Scientist: The target is a bacterial DUF6876 domain-containing protein.

Its sequence is: MLNPQELQANLAYFTGTTTWYRYRLGVAVLGYYTDGVQYLAENAECYWLLGDIFIAQQLESIRQEPFQVWELKVADSAGTLTANDGNTTTIFNKEISVTDFPLQSMTLYVEWSNMEGRDMPVLLLPSEH

The starting minibinder is: QKIDKRSFKIFLFKIFMKLLRNYAYGNYFFDEEDEEFDEDFDASEYFSRDQIDSLETLYEQLQ

Co-folded model of the target and the binder:
């Protein structure tokens, strides 16, 4: 795993995506993620975070928001995962008792878009938006 | 908060059945049918440990 400084610096190079990766729960595709998110998931070992975000989209209060800002904050090995509608209304909050996520904060966007003929969540880095 | 293990197992089964219907029919399946719970259902055959943990959070938030 890269040190946190290298990881954060490398994320800035993702300014668009060439691939949309499928996130699966069992056989079902729950959504898609970008090159930058794939890089993050692999190098921060945080596929669990993708799971938290995509599974949360099953809540109507969350999936009804076409644009969402997700933020993971980590302090003292404890985390807080939150989401808002892009306008300061909090739509999700989860306390994470223990995490080894390597950065103190991480912001991700969810944008619902037509993917493969269906309206589906797409998880991306802010730099890719 | 203590989660009732049987209720959570039933929740996981319902999620699995809903996903299976959506996969088999794409977005055509709009009538939700409550399948009878299969007592032999094992969520770990279909979902990763991390995914089951995430589903537990979802279950807790729905309570």

All structures and changes in binding discussed here are computed predictions, with no measurement to confirm them.

The first mutant carries F47V and Q51D. How does it fare?

Colleague: Binder Phe47, in a loop, rests on target Leu25 and Gly26. Binder Gln51, in helix 2, also touches Leu25 and hydrogen-bonds to target Tyr23 and the Arg24 backbone. The mutant scores far below the starting design, which remains the incumbent, our best so far. No reliable binding pose emerges, perhaps because the shorter side chains cannot reach those partners.

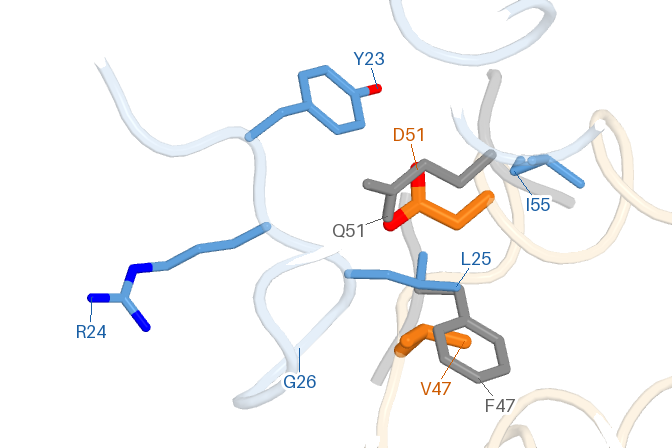
Q51D and F47V near target Tyr23, Arg24 and Leu25, with old side chains gray, new ones orange and target residues blue. Throughout, dashed lines are the polar contacts of just the one model drawn; the text follows the consensus of the predictions, so the two can differ.

Scientist: What about Y46H with F47W?

Colleague: In that binder loop, Tyr46 only grazes target Gly26, while Phe47 covers target Leu25 and Gly26. The calculation strongly disfavors the pair and cannot place the binder with confidence. Tryptophan preserves an aromatic ring but may be too bulky here, though the histidine could also be responsible.

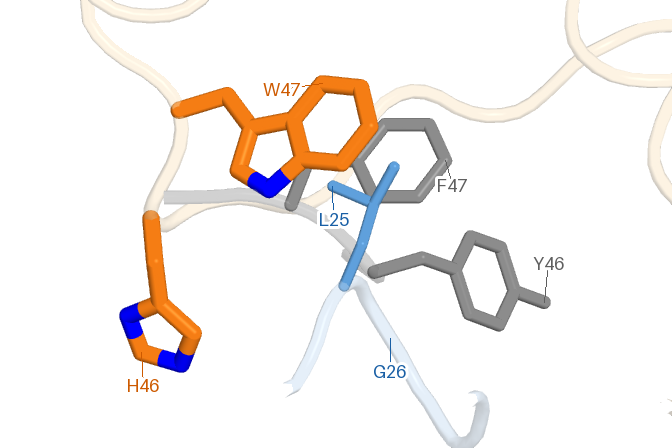
F47W and Y46H beside target Leu25 and Gly26.

Scientist: And S54T with T57Q, in helix 2?

Colleague: Binder Ser54 hydrogen-bonds to target Asp52 and touches Ile55, while binder Thr57 hydrogen-bonds to target Lys94. This mutant scores far below the incumbent, with no dependable pose. Both replacements remain polar, but an added methyl group or a longer reach could upset the hydrogen-bond geometry.

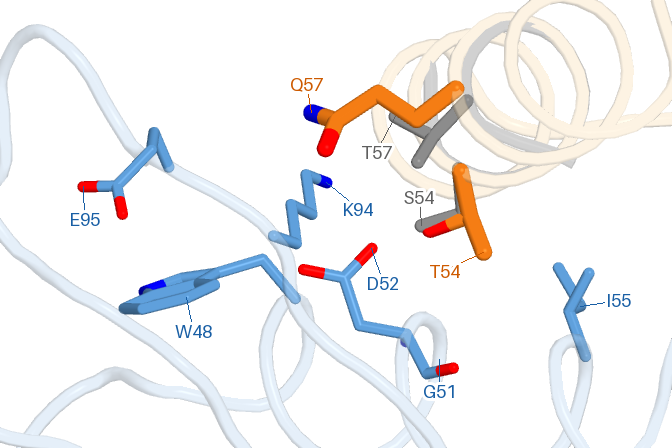
S54T and T57Q with target Asp52, Ile55 and Lys94.

Scientist: How do L19I and L55R do?

Colleague: Binder Leu19, in helix 1, lies against target Leu25 and Ala28. Binder Leu55, in helix 2, meets target Leu25 and Ile55. The combination is heavily disfavored, and its placement is uncertain. Putting arginine's charge among nonpolar side chains is a plausible cause.

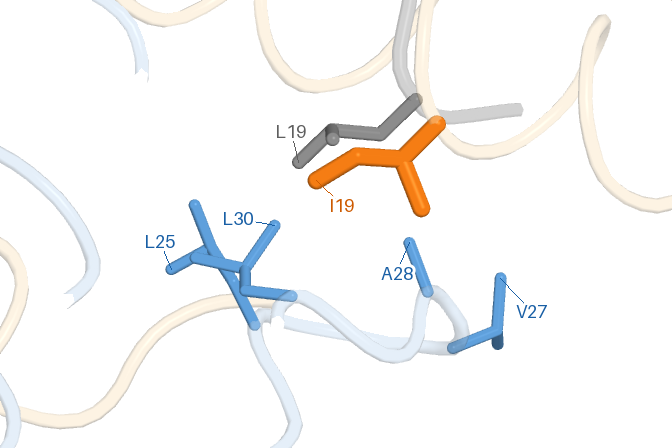
L19I near target Leu25, Ala28 and Leu30.

Scientist: What happens with T57I and Q61M?

Colleague: Binder Thr57 bonds to target Lys94. A helical turn along, binder Gln61 touches target Phe92 and hydrogen-bonds to the Asn93 backbone. The mutant scores far below the incumbent and lacks a trustworthy pose. Both new side chains are nonpolar, so lost hydrogen bonding may be the cost.

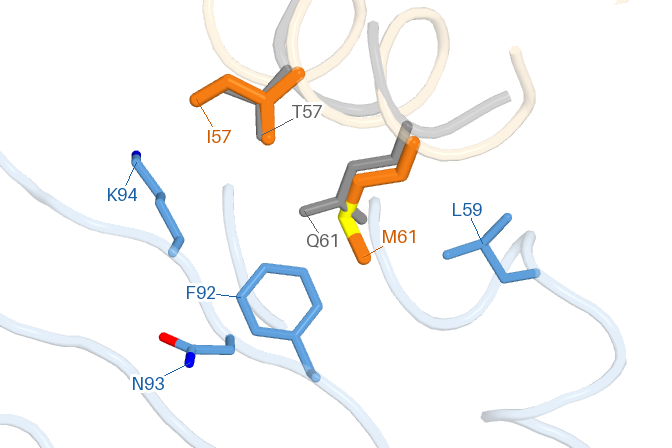
Q61M and T57I alongside target Phe92, Asn93 and Lys94.

Scientist: Suppose the mutations are F47M and Q51W?

Colleague: Both original residues contact target Leu25, and the glutamine also bonds to target Tyr23 and Arg24. The calculation disfavors this by a wide margin, leaving the contacts unresolved. Tryptophan probably cannot mimic an amide that both donates and accepts hydrogen bonds, and methionine lacks phenylalanine's flat face.

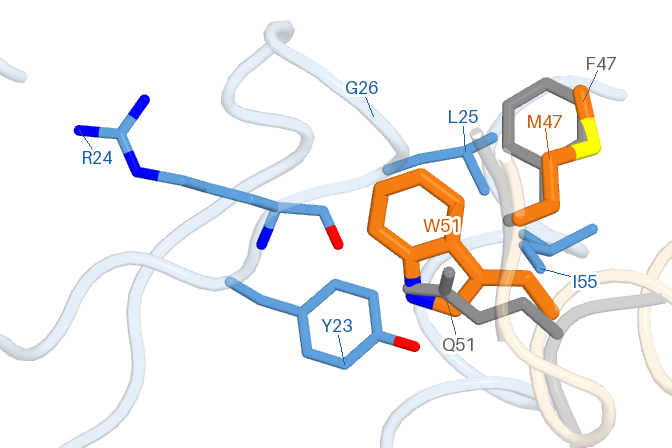
Q51W and F47M beside target Tyr23, Arg24 and Leu25.

Scientist: How about S54T paired with L62F?

Colleague: Binder Ser54 sits against target Asp52 and Ile55, and binder Leu62, at the end of helix 2, against target Leu59. The result scores far below the incumbent, without a convincing pose. Threonine's branch may crowd the serine site, but neither mutant containing S54T isolates its effect.

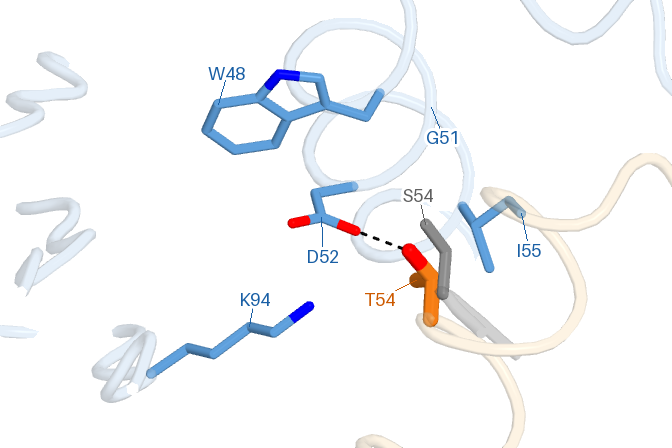
S54T among target Gly51, Asp52 and Ile55.

Scientist: And L62F with F47H?

Colleague: Binder Leu62 contacts target Leu59, and binder Phe47 contacts target Leu25 and Gly26. This pairing is strongly disfavored, and the binder finds no clear position. The more polar histidine may cover a leucine poorly, while phenylalanine may fit awkwardly at the helix end.

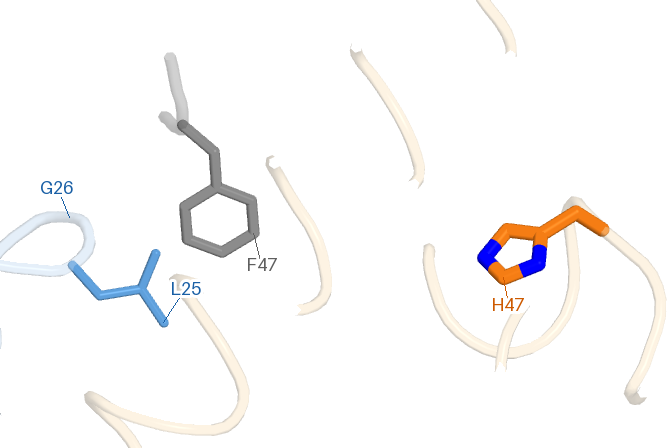
F47H next to target Leu25 and Gly26.

Scientist: What do Y23L and Q61T give?

Colleague: The binder's own Tyr23, in a loop, leans on target Val27, while its Gln61 reaches target Phe92 and Asn93. The mutant scores far below the incumbent. Its contacts cannot be read reliably, but threonine may be too short to reach the target backbone.

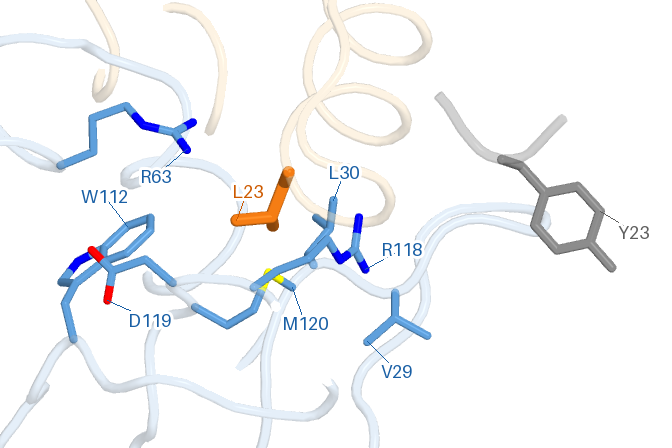
Y23L with target Leu30, Trp112, Arg118 and Met120.

Scientist: Where does L19F with T57E land?

Colleague: Binder Leu19 nestles against target Leu25 and Ala28, and binder Thr57 bonds to target Lys94. The calculation heavily disfavors the mutant and offers no secure pose. Glutamate could in principle pair with that lysine, but its length, or the added bulk at binder position 19, may outweigh the attraction.

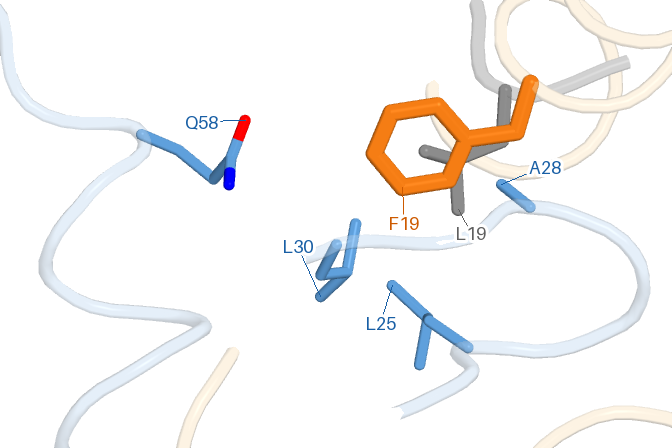
L19F near target Leu25, Ala28 and Leu30.

Scientist: What is the effect of S54Y and L62A?

Colleague: Binder Ser54 lies close against target Asp52 and Ile55, while binder Leu62 covers target Leu59. Together the mutations score far below the incumbent, with the pose in doubt. Tyrosine probably overfills a small space, and alanine may give up useful nonpolar contact.

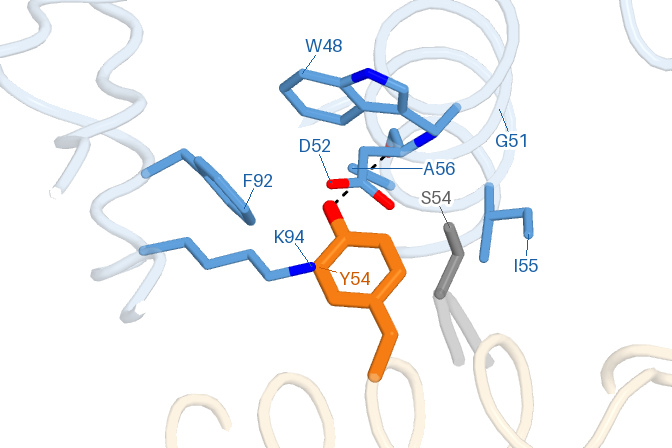
S54Y amid target Trp48, Asp52, Ile55 and Lys94.

Scientist: What if L19I is combined with L62F?

Colleague: Binder Leu19 touches target Leu25 and Ala28, and binder Leu62 touches target Leu59. The mutant is strongly disfavored and has no reliable arrangement on the target. Since both positions stay hydrophobic, shape seems to matter at one or both.

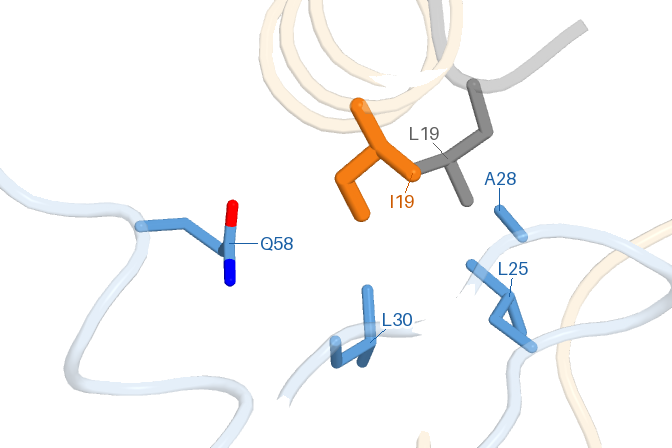
L19I alongside target Leu25, Ala28 and Gln58.

Scientist: How does D50E with L55A compare?

Colleague: Binder Asp50, early in helix 2, rests on target Trp48, and binder Leu55 spans target Leu25 and Ile55. This scores far below the incumbent, and no firm pose is predicted. Alanine could leave a hollow in the nonpolar patch, although the longer acid may contribute too.

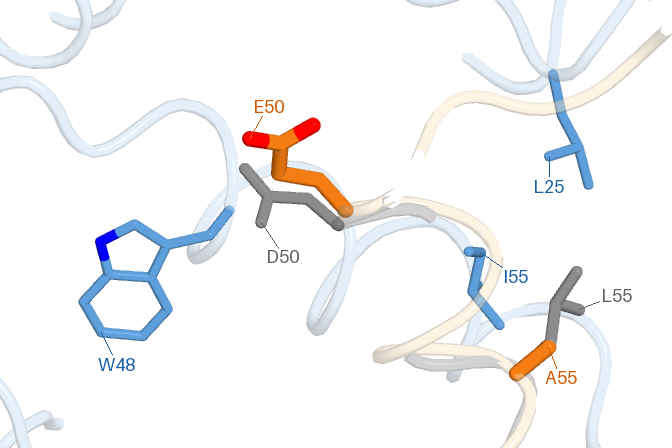
L55A and D50E with target Leu25, Trp48 and Ile55.

Scientist: And L58D with Q61F?

Colleague: Binder Leu58, in helix 2, presses on target Ile55 and Leu59, and binder Gln61 engages target Phe92 and Asn93. The calculation disfavors the pair by a large margin and cannot settle its placement. Burying aspartate is likely costly, and a phenylalanine side chain cannot replace the hydrogen bond to the target backbone.

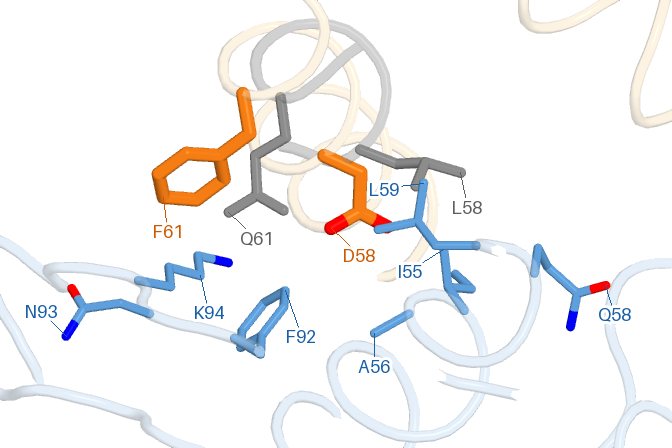
L58D and Q61F near target Ile55, Leu59, Phe92 and Asn93.

Scientist: What about Y23P with A24D?

Colleague: Binder Tyr23 touches target Val27, while its loop neighbour Ala24 has no consistent partner. This mutant scores above the incumbent and replaces it, so both mutations carry forward.

Binder Pro23 keeps the contact with target Val27, and the backbone of binder Asp24 hydrogen-bonds to target Arg118. Further along, the backbone of binder Asn27 bonds to target Arg63, and binder Phe29 settles against target Leu25 and Leu30. Proline restricts backbone motion and may shape the loop to fit, while aspartate brings negative charge near an arginine. The credit cannot be divided between them.

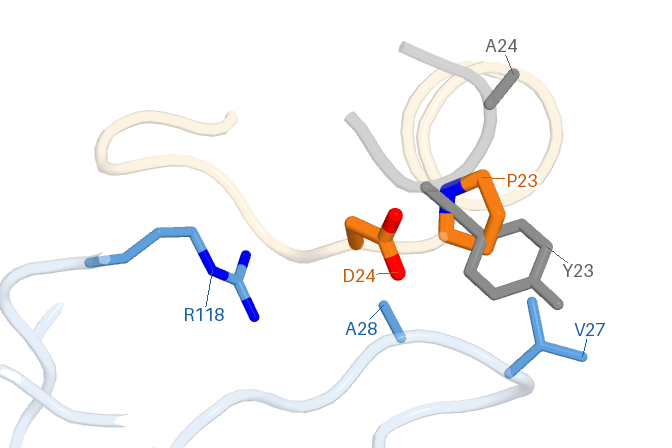
Y23P and A24D beside target Val27, Ala28 and Arg118.

Scientist: On that background, what do L58F and L62I do?

Colleague: Binder Leu58 now touches target Ile55, Gln58 and Leu59, and binder Leu62 still meets target Leu59. The mutant scores below the incumbent, so neither mutation is kept.

Binder Phe58 retains the same partners, but Ile62 hardly reaches target Leu59, which binder Phe30 now contacts. Binder Asn27 loses its bond to target Arg63, and binder Phe29 loses both its contact with target Leu30 and its backbone bond to target Gln58. The reshaped helix surface may be disturbing the loop.

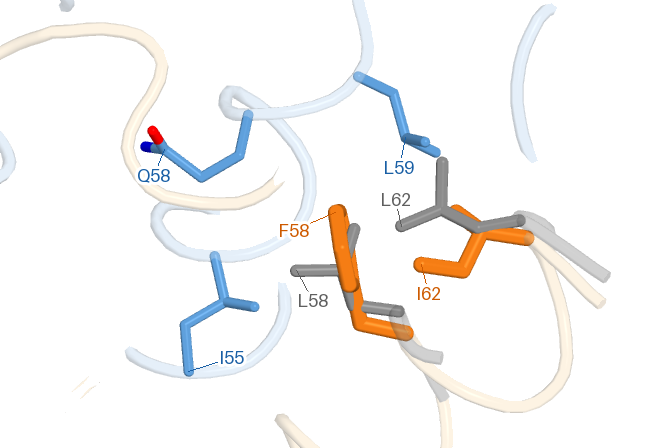
L58F and L62I with target Ile55, Gln58 and Leu59.

Scientist: How do Y28F and Q61R fare?

Colleague: In the incumbent, binder loop residue Tyr28 only brushes target Gln58 and Arg63, and binder Gln61 now rests on target Leu59. The calculation favors this mutant, which becomes the incumbent with both mutations added.

Binder Phe28 lies against target Leu25 and Gln58. Binder Arg61 contacts target Leu59 and Phe92 and hydrogen-bonds to the Asn93 backbone. Removing the hydroxyl may let the ring sit closer to nonpolar surface, while arginine offers a long stalk with a hydrogen-bonding tip. Either or both could explain the gain, which comes even though binder Asn27 lets go of target Arg63, and binder Phe29 of target Leu25 and Leu30.

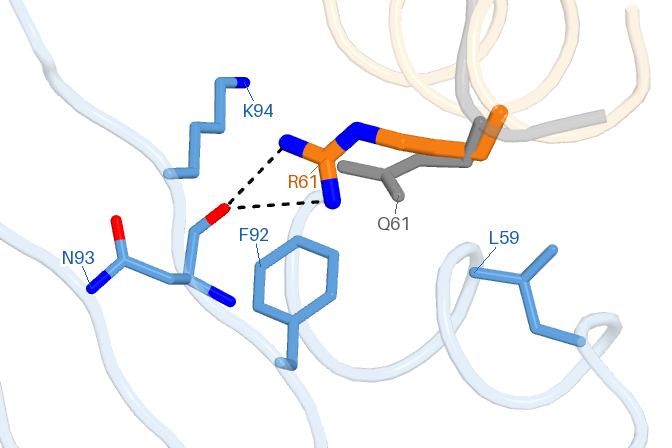
Q61R near target Leu59, Phe92 and Asn93.

Scientist: And L55H with L62Y?

Colleague: Binder Leu55 sits against target Leu25 and Ile55, and binder Leu62 against target Leu59. The mutant scores far below the incumbent, which stays. No credible pose emerges, possibly because rigid rings with polar atoms suit these aliphatic surfaces poorly.

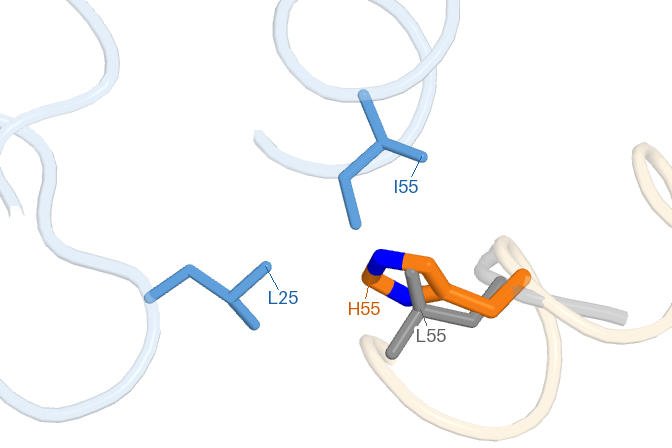
L55H beside target Leu25 and Ile55.

Scientist: Which design is best overall?

Colleague: The one carrying Y23P, A24D, Y28F and Q61R. It scores far above the start, and its interface is confidently predicted.

Its sequence is: QKIDKRSFKIFLFKIFMKLLRNPDYGNFFFDEEDEEFDEDFDASEYFSRDQIDSLETLYERLQ

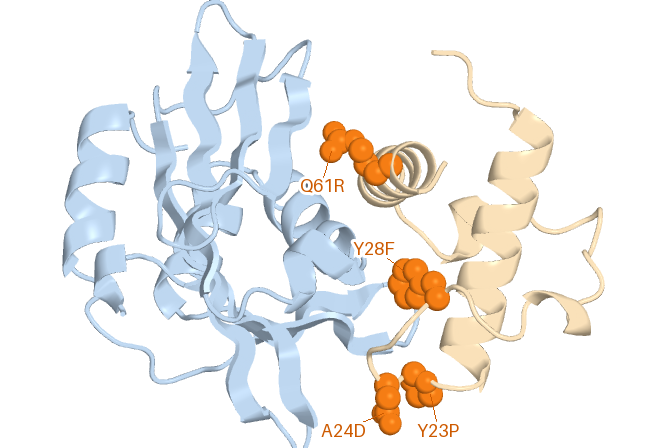
The final complex, with the target pale blue, the binder pale orange and side chains that differ from the start as orange spheres.

Scientist: So what does this target want from a binder?

Colleague: The predictions favor nonpolar cover over target Leu25, Ile55 and Leu59, supplied by binder leucines 19, 55, 58 and 62 and phenylalanines 28 and 47. Around that core, they favor polar side chains of suitable reach: binder Gln51 for target Tyr23 and the Arg24 backbone, a small Ser54 for target Asp52, Thr57 for target Lys94, and a long Arg61 for target Phe92 and the Asn93 backbone. Binder Asp50 rests on target Trp48.

Both favored mutants alter the loop after helix 1. In the best model, with proline at binder position 23, Asp24 forms a salt bridge with target Arg118. Binder Tyr25 lies against target Leu30, Trp112 and Met120, and both it and the binder's Gly26 backbone hydrogen-bond to target Gln58.

The calculation argues against charging or reshaping the core leucines, replacing binder Phe47 or Gln51, enlarging Ser54, or giving up hydrogen bonding at positions 57 and 61. Because every mutant changes two residues, these preferences for single positions remain inferences.